The target is subunit 8 of the NADH dehydrogenase [ubiquinone] 1 alpha subcomplex from Dictyostelium, or possibly one domain of it. Its binding site is largely helical, mixing acidic side chains with nonpolar patches. The binder is a 125-residue nanobody, and both chains are numbered sequentially, without an antibody numbering scheme. All structures and effects on binding described here are computed, and none has been tested by experiment.

Target sequence: MESFTRAELVAQRDGVWAVCGEVFEAYEKCRMEKGSDPELCLRESTAVVGCSQKVMREIVKNCQKELNESVKCIEENNMRTIPCEEENKAFNECFDKLVAPKFL

Starting nanobody: QVQLVESGGGSVQAGGSLRLSCAASGTNLRTYTWGWFRQAPGKEREGVAALVAVGGKTYYADSVKGRFTVSLDNAKNTVYLQMNSLKPEDTALYYCAANPGARVDPILQGKPKYWGQGTQVTVSA

Co-folded model of the target and the binder:
Amino acid sequence: MESFTRAELVAQRDGVWAVCGEVFEAYEKCRMEKGSDPELCLRESTAVVGCSQKVMREIVKNCQKELNESVKCIEENNMRTIPCEEENKAFNECFDKLVAPKFL
Amino acid sequence: QVQLVESGGGSVQAGGSLRLSCAASGTNLRTYTWGWFRQAPGKEREGVAALVAVGGKTYYADSVKGRFTVSLDNAKNTVYLQMNSLKPEDTALYYCAANPGARVDPILQGKPKYWGQGTQVTVSA
């Protein structure tokens, strides 16, 4: 997995979930049925990691500037996203235009 | 766990307007694709409108294009179907539907993962 800080993961989370939603839900369902032991849902977690890595690579390629601005704001605000609405909006607009179409 | 509750149905004369609401819980609207479907008595359920929340792209059945508009309100976590210039042929049970992710194909194929209970729309001549 690409090495991202916590703030970088928080900033990218909704975009990754929008593209990878079906594999995330399959993973969550597996965890609800089989419990929290990560080894019990390895196939599902592998699918989540694979999909997430592909999306994150495209984010870095196409929206690095917008990602950096969101990350800076999140770090300055104790990992909270609510104070960063303008930065998050700019990132979402870049993601919707340049990243999301590559997976749709 | 995603739950969808429709409201706003009712009776209206031809030419009138209604706005259907789909209150979503257990989800962020942005990470889903949304659809509206309808089923008239004795007919197969048909897709009416779809919205991919990421990017905002919308799709409409030819029979409603120009008259119906799908939209969302993130603050209220609610998806809307504005129905204008209603015709008796629009009479049906209307369903809100959702599918995880930004792929629209499950909605367009009539196979979304989550369904509401439906709200009745009746249009009299």

In the starting model, the nanobody's CDR1 loop lies against target Asp14, Trp17 and Ala18, and reaches target Asn92 and Asp96 through Arg30. CDR2 meets target Ala18, Phe95 and Asp96, while CDR3 covers target Ala18, Gly21, Glu22, Glu25 and Leu104. Every swap is made in the nanobody and compared with the best design so far, called the working design.

## Trial 1: Positions 101 and 113

Gly101Met/Lys113Asn comes out far behind in the prediction. In CDR3, Gly101 only grazes target Trp17, Ala18 and Gly21, while Lys113 forms a salt bridge with target Glu25. The variant has no reliable modeled pose, so crowding by methionine and the loss of charge are only possible explanations.

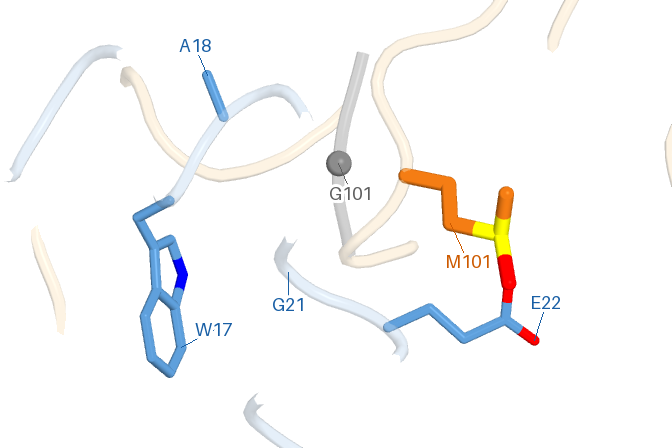
Gly101Met beside target Trp17, Ala18, Gly21 and Glu22, with the old side chain gray, the new one orange and target residues blue. Throughout, dashed lines are the polar contacts of just the one model drawn; only those that persist from model to model count as bonds in the text.

## Trial 2: Positions 31 and 103

The predicted effect of Thr31Ser/Arg103Phe is strongly negative, and the binder's placement becomes uncertain. Serine lacks a methyl group of Thr31, which rests against target Asp14, Trp17 and Ala18. Phenylalanine cannot reproduce the salt bridge from Arg103 to target Glu22. Either change could be responsible.

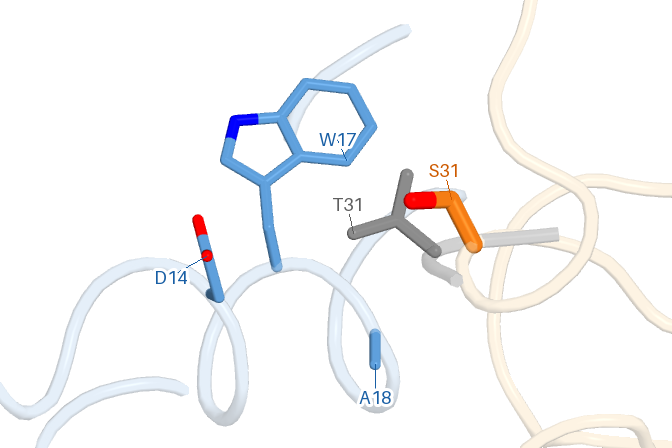
Thr31Ser with target Asp14, Trp17 and Ala18.

## Trial 3: Positions 55 and 106

Gly55Asn/Pro106Glu brings a large predicted loss, with no dependable pose. Gly55 in CDR2 hydrogen-bonds through its backbone to target Asp96, an arrangement that a side chain might disturb. Pro106 in CDR3 just brushes target Glu22, which could repel a glutamate.

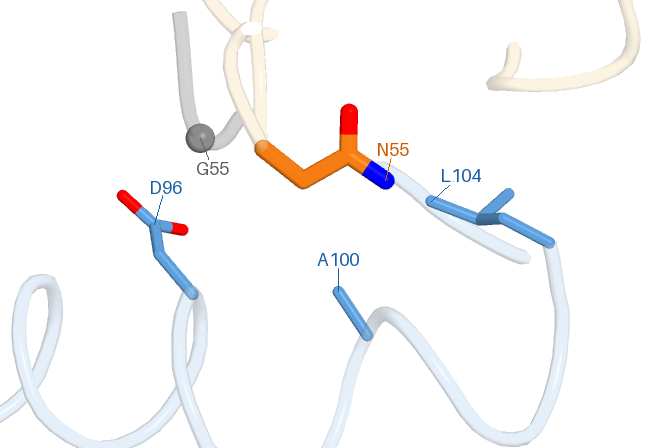
Gly55Asn with target Asp96, Ala100 and Leu104.

## Trial 4: Positions 55 and 114

Gly55His/Tyr114Asn is heavily disfavored by the calculation, which finds no convincing placement. Histidine adds a ring where the CDR2 backbone approaches target Asp96. In CDR3, Tyr114 both lies against target Glu25 and hydrogen-bonds to it, and asparagine may be too short to do either.

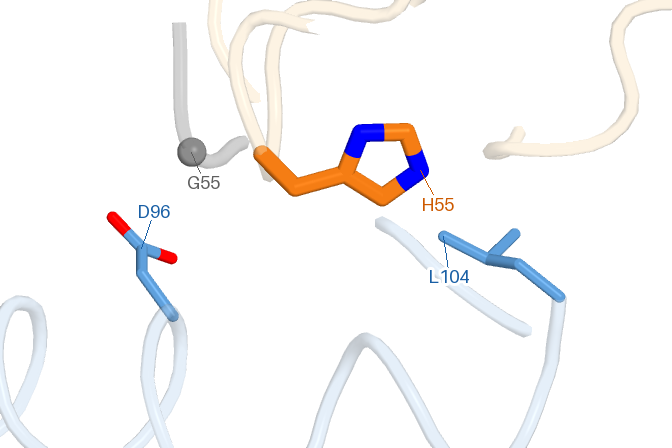
Gly55His with target Asp96 and Leu104.

## Trial 5: Positions 31 and 102

Thr31Val/Ala102Arg falls far behind in the prediction, and its contacts cannot be established. Valine keeps the shape of Thr31 but loses its hydroxyl. Ala102 in CDR3 shares a backbone hydrogen bond with target Ala18 and touches target Leu104, nonpolar surroundings that may poorly accommodate a long, charged arginine.

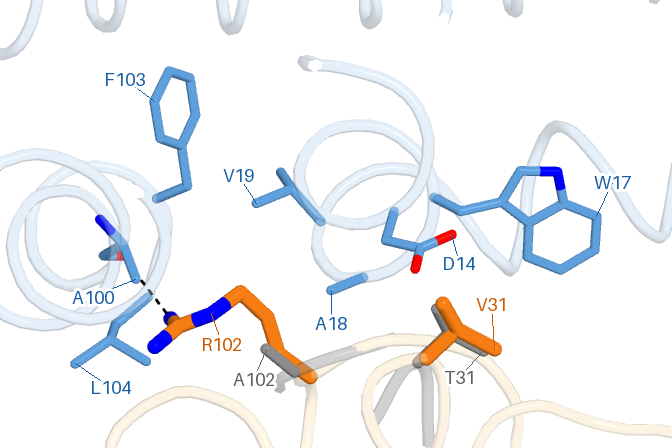
Ala102Arg and Thr31Val with target Asp14, Trp17, Ala18, Val19 and Leu104.

## Trial 6: Positions 28 and 100

Asn28Arg/Pro100Lys comes out about level in the prediction. In CDR1, Arg28 replaces a hydrogen bond to target Asp14 with a salt bridge and packing, but nears the like charge of target Arg13. In CDR3, Lys100 gains a salt bridge to target Glu28, keeping only Glu25 of the proline's packing partners, target Gly21, Glu22 and Glu25. Binder Tyr32, Asn99 and Tyr114 lose their hydrogen bonds, while Arg30 and Ala102 gain packing. The changes seem to cancel, and the pair is not kept.

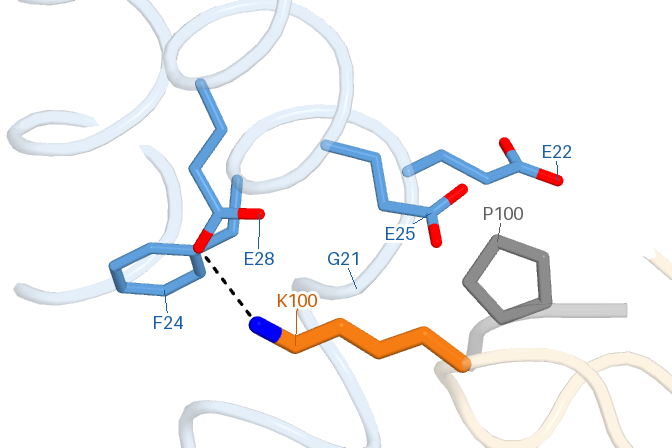
Pro100Lys with target Gly21, Glu22, Glu25 and Glu28.

## Trial 7: Positions 101 and 114

For Gly101Arg/Tyr114Phe, the predicted effect is negative and the pose unresolved. Phenylalanine retains the ring of Tyr114 but lacks the hydroxyl to bond with target Glu25. Arginine, like methionine before it, may find too little room beside target Trp17, Ala18 and Gly21.

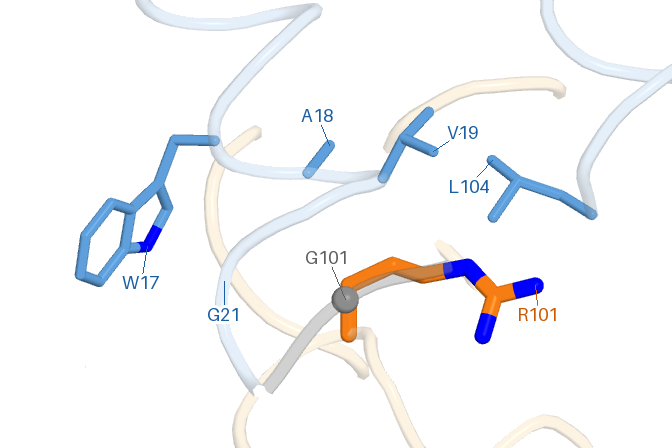
Gly101Arg with target Trp17, Ala18, Val19, Gly21 and Leu104.

## Trial 8: Positions 99 and 101

Asn99Gln/Gly101Arg is disfavored by the calculation, which cannot settle on a binding mode. Glutamine lengthens the CDR3 side chain that hydrogen-bonds to target Glu22. The recurrence of losses when Gly101 is enlarged suggests limited space, although a second swap accompanies it each time.

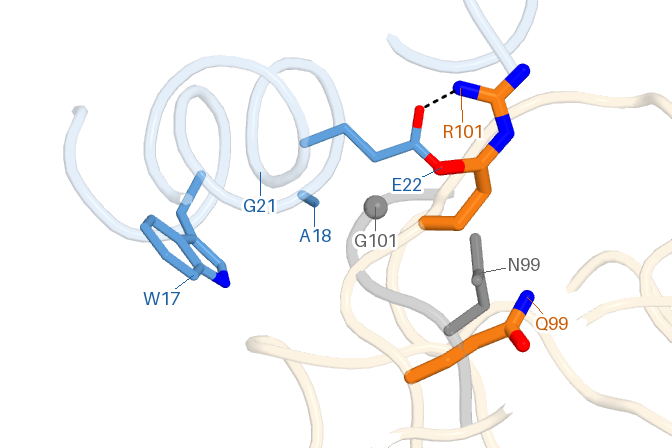
Gly101Arg and Asn99Gln with target Trp17, Ala18, Gly21 and Glu22.

## Trial 9: Positions 30 and 32

Arg30Glu/Tyr32Glu gives a large predicted loss and no trustworthy pose. Arg30 forms a salt bridge with target Asp96 and both touches and hydrogen-bonds to target Asn92, while Tyr32 hydrogen-bonds to target Glu25. Both swaps put acid where CDR1 faces acid, making repulsion a plausible cause.

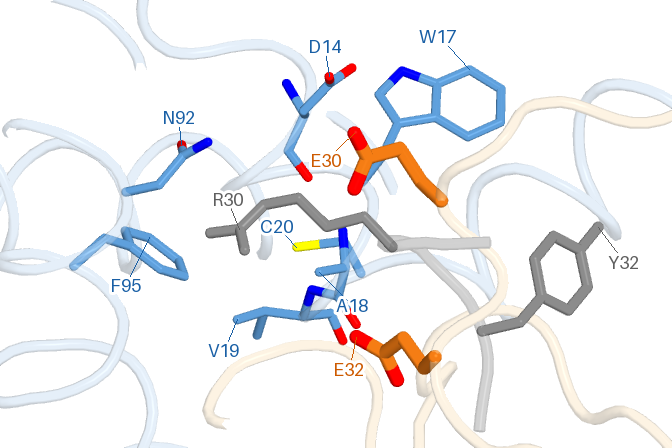
Arg30Glu and Tyr32Glu, laid onto the earlier design's pose, with target Asp14, Trp17, Ala18, Asn92 and Phe95.

## Trial 10: Positions 55 and 114

The calculation strongly disfavors Gly55Tyr/Tyr114Trp and leaves its placement in doubt. Tryptophan changes the ring shape and hydrogen-bond geometry facing target Glu25. Tyrosine, like asparagine and histidine, adds bulk near target Asp96. Binder position 55 may need glycine's small size or flexibility, though no variant isolates it.

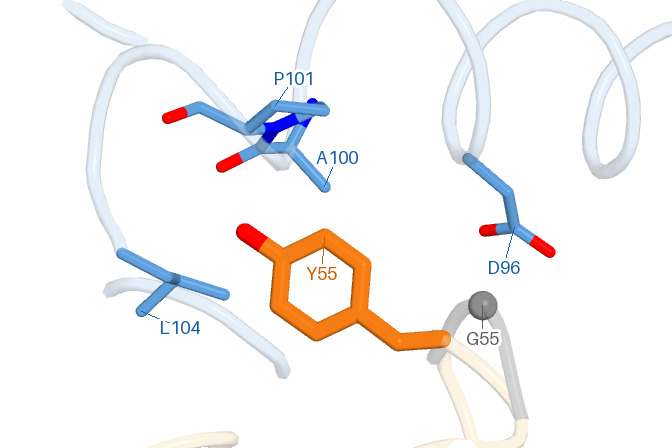
Gly55Tyr with target Asp96, Ala100, Pro101 and Leu104.

## Trial 11: Positions 28 and 113

Asn28Tyr/Lys113Tyr comes out behind in the prediction, without a credible pose. Neutral rings replace the amide that bonds to target Asp14 and the amine that pairs with target Glu25. Tyrosine can donate a hydrogen bond but cannot form a salt bridge, which may contribute.

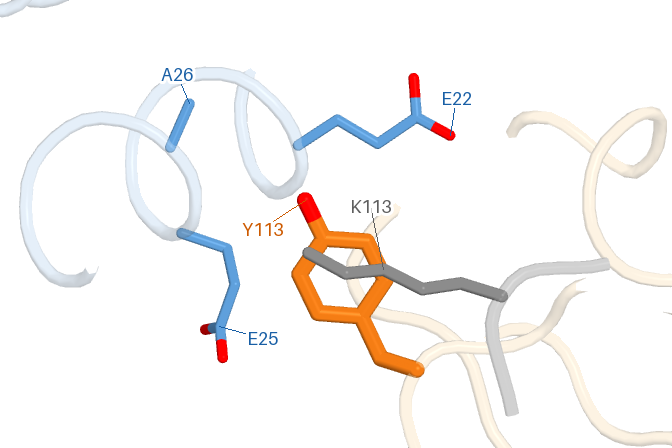
Lys113Tyr with target Glu22, Glu25 and Ala26.

## Trial 12: Positions 31 and 99

Thr31Ile/Asn99Lys comes out ahead in the prediction and becomes the working design. Ile31 rests against target Asp14 and Trp17, giving up threonine's contact with target Ala18. Lys99 turns a hydrogen bond to target Glu22 into a salt bridge. A greasier surface against the tryptophan and a complementary charge could both help, but their shares cannot be separated. Binder Tyr32 and Tyr114 lose their hydrogen bonds to target Glu25, and Ala102 its contact with target Leu104, so these appear dispensable here.

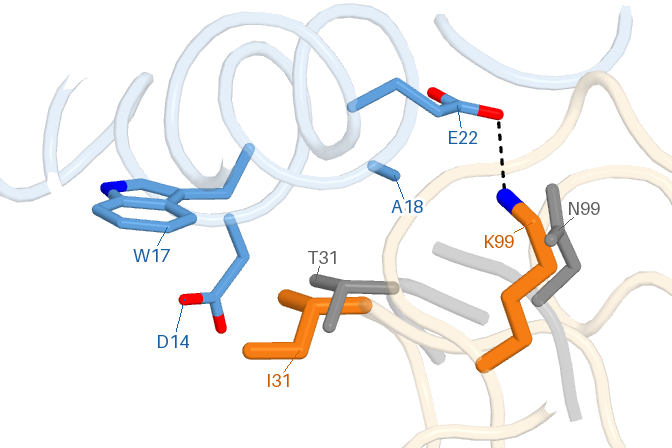
Thr31Ile and Asn99Lys with target Asp14, Trp17, Ala18 and Glu22.

## Trial 13: Positions 31 and 103

Ile31Thr/Arg103Asn produces a predicted loss. The restored threonine touches target Trp17 but no longer Asp14. In the working design, Arg103 lies along target Glu22 and makes a backbone hydrogen bond to it, whereas asparagine scarcely reaches it. New packing of binder Val54 on target Ala100 and binder Lys99 on target Glu22 apparently does not compensate for the smaller side chains.

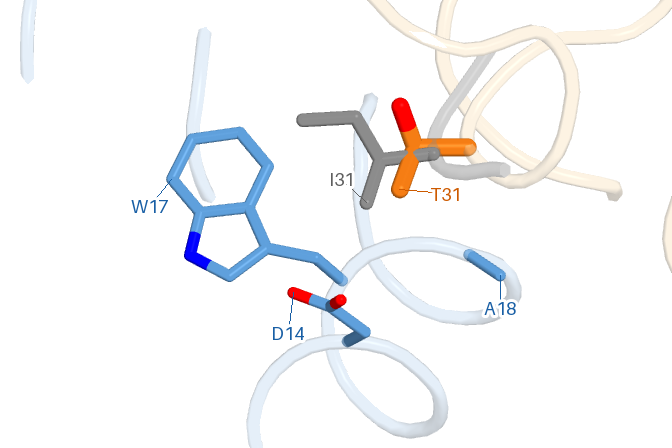
Ile31Thr with target Asp14, Trp17 and Ala18.

## Trial 14: Positions 99 and 102

With Lys99Arg/Ala102Ile, the prediction is essentially unchanged, and the working design stands. Arg99 preserves the salt bridge to target Glu22. Ile102 retains the backbone hydrogen bond to target Ala18 and adds packing against target Ala18, Val19 and Leu104. The contacts do not explain why this extra packing brings no net benefit.

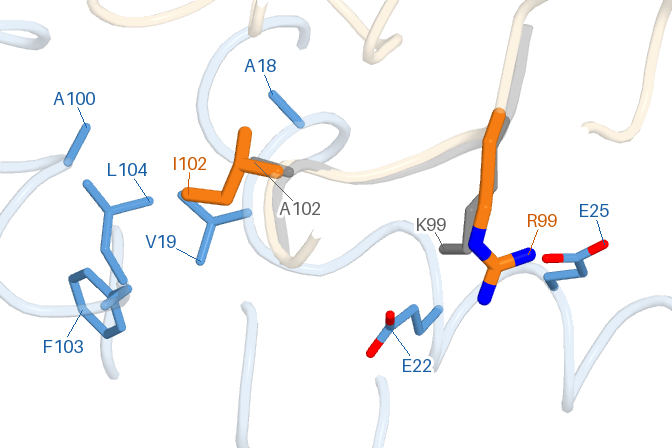
Ala102Ile and Lys99Arg with target Ala18, Val19, Glu22, Glu25 and Leu104.

## Trial 15: Positions 104 and 113

The predicted effect of Val104Ile/Lys113Arg is negative. Binder Val104 in CDR3 has no consistent target contact, whereas isoleucine reaches target Leu104. Arg113 keeps the salt bridge to target Glu25 but loses lysine's packing against it. Fit may therefore matter alongside charge, although the isoleucine could also be responsible.

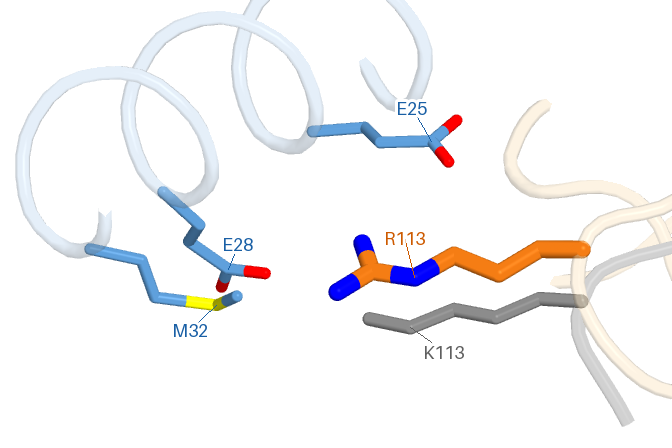
Lys113Arg with target Glu25, Glu28 and Met32.

## Trial 16: Positions 102 and 106

Ala102Pro/Pro106Arg yields a predicted gain and is carried forward. Proline, which has no amide hydrogen, gives up the backbone hydrogen bond to target Ala18 and settles against target Val19 and Leu104. Its ring may also stiffen CDR3. Neither residue at binder position 106 contacts the target consistently, but arginine could alter the loop or add distant attraction to the acidic site, so proline cannot take sole credit.

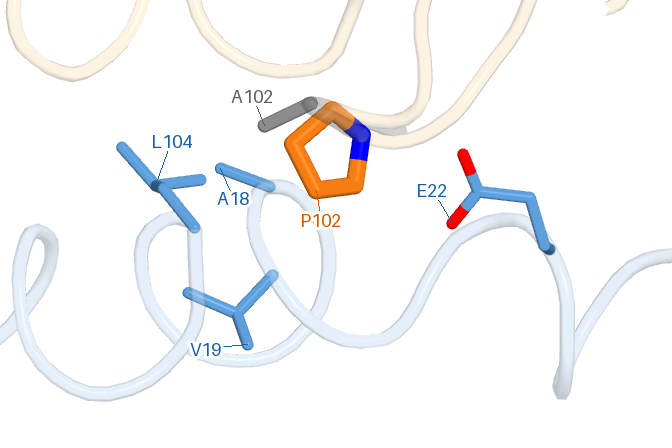
Ala102Pro with target Ala18, Val19, Glu22 and Leu104.

## What the target wants

The best design carries Thr31Ile/Asn99Lys/Ala102Pro/Pro106Arg. It comes out far ahead of the starting nanobody in the prediction, with moderate confidence in the modeled interface.

Final nanobody: QVQLVESGGGSVQAGGSLRLSCAASGTNLRIYTWGWFRQAPGKEREGVAALVAVGGKTYYADSVKGRFTVSLDNAKNTVYLQMNSLKPEDTALYYCAAKPGPRVDRILQGKPKYWGQGTQVTVSA

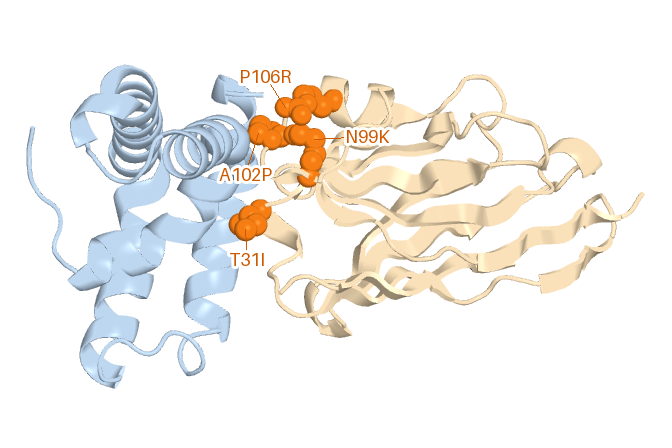
The whole final complex, with the target pale blue, the binder pale orange and side chains that differ from the start as orange spheres.

The predictions favor positive side chains facing the target's acids: binder Arg30 at target Asp96, Lys99 at target Glu22 and Lys113 at target Glu25. Binder Arg103 adds packing and a backbone hydrogen bond at target Glu22, and Asn28 supplies a hydrogen bond to target Asp14. Among these sit compact nonpolar side chains: binder Ile31 against target Asp14 and Trp17, Val54 against target Ala18 and Phe95, Pro100 against target Gly21 and Glu25, and Pro102 against target Val19 and Leu104.

Because all swaps come in pairs, the cautions are inferences. The predictions disfavor designs that enlarge binder Gly55 or Gly101, replace Arg103, Lys113 or Tyr114, put arginine at position 102, or bring acidic residues toward the target's acids. They favor matched charge combined with close fit, and an added salt bridge or packing contact does not by itself ensure a predicted gain.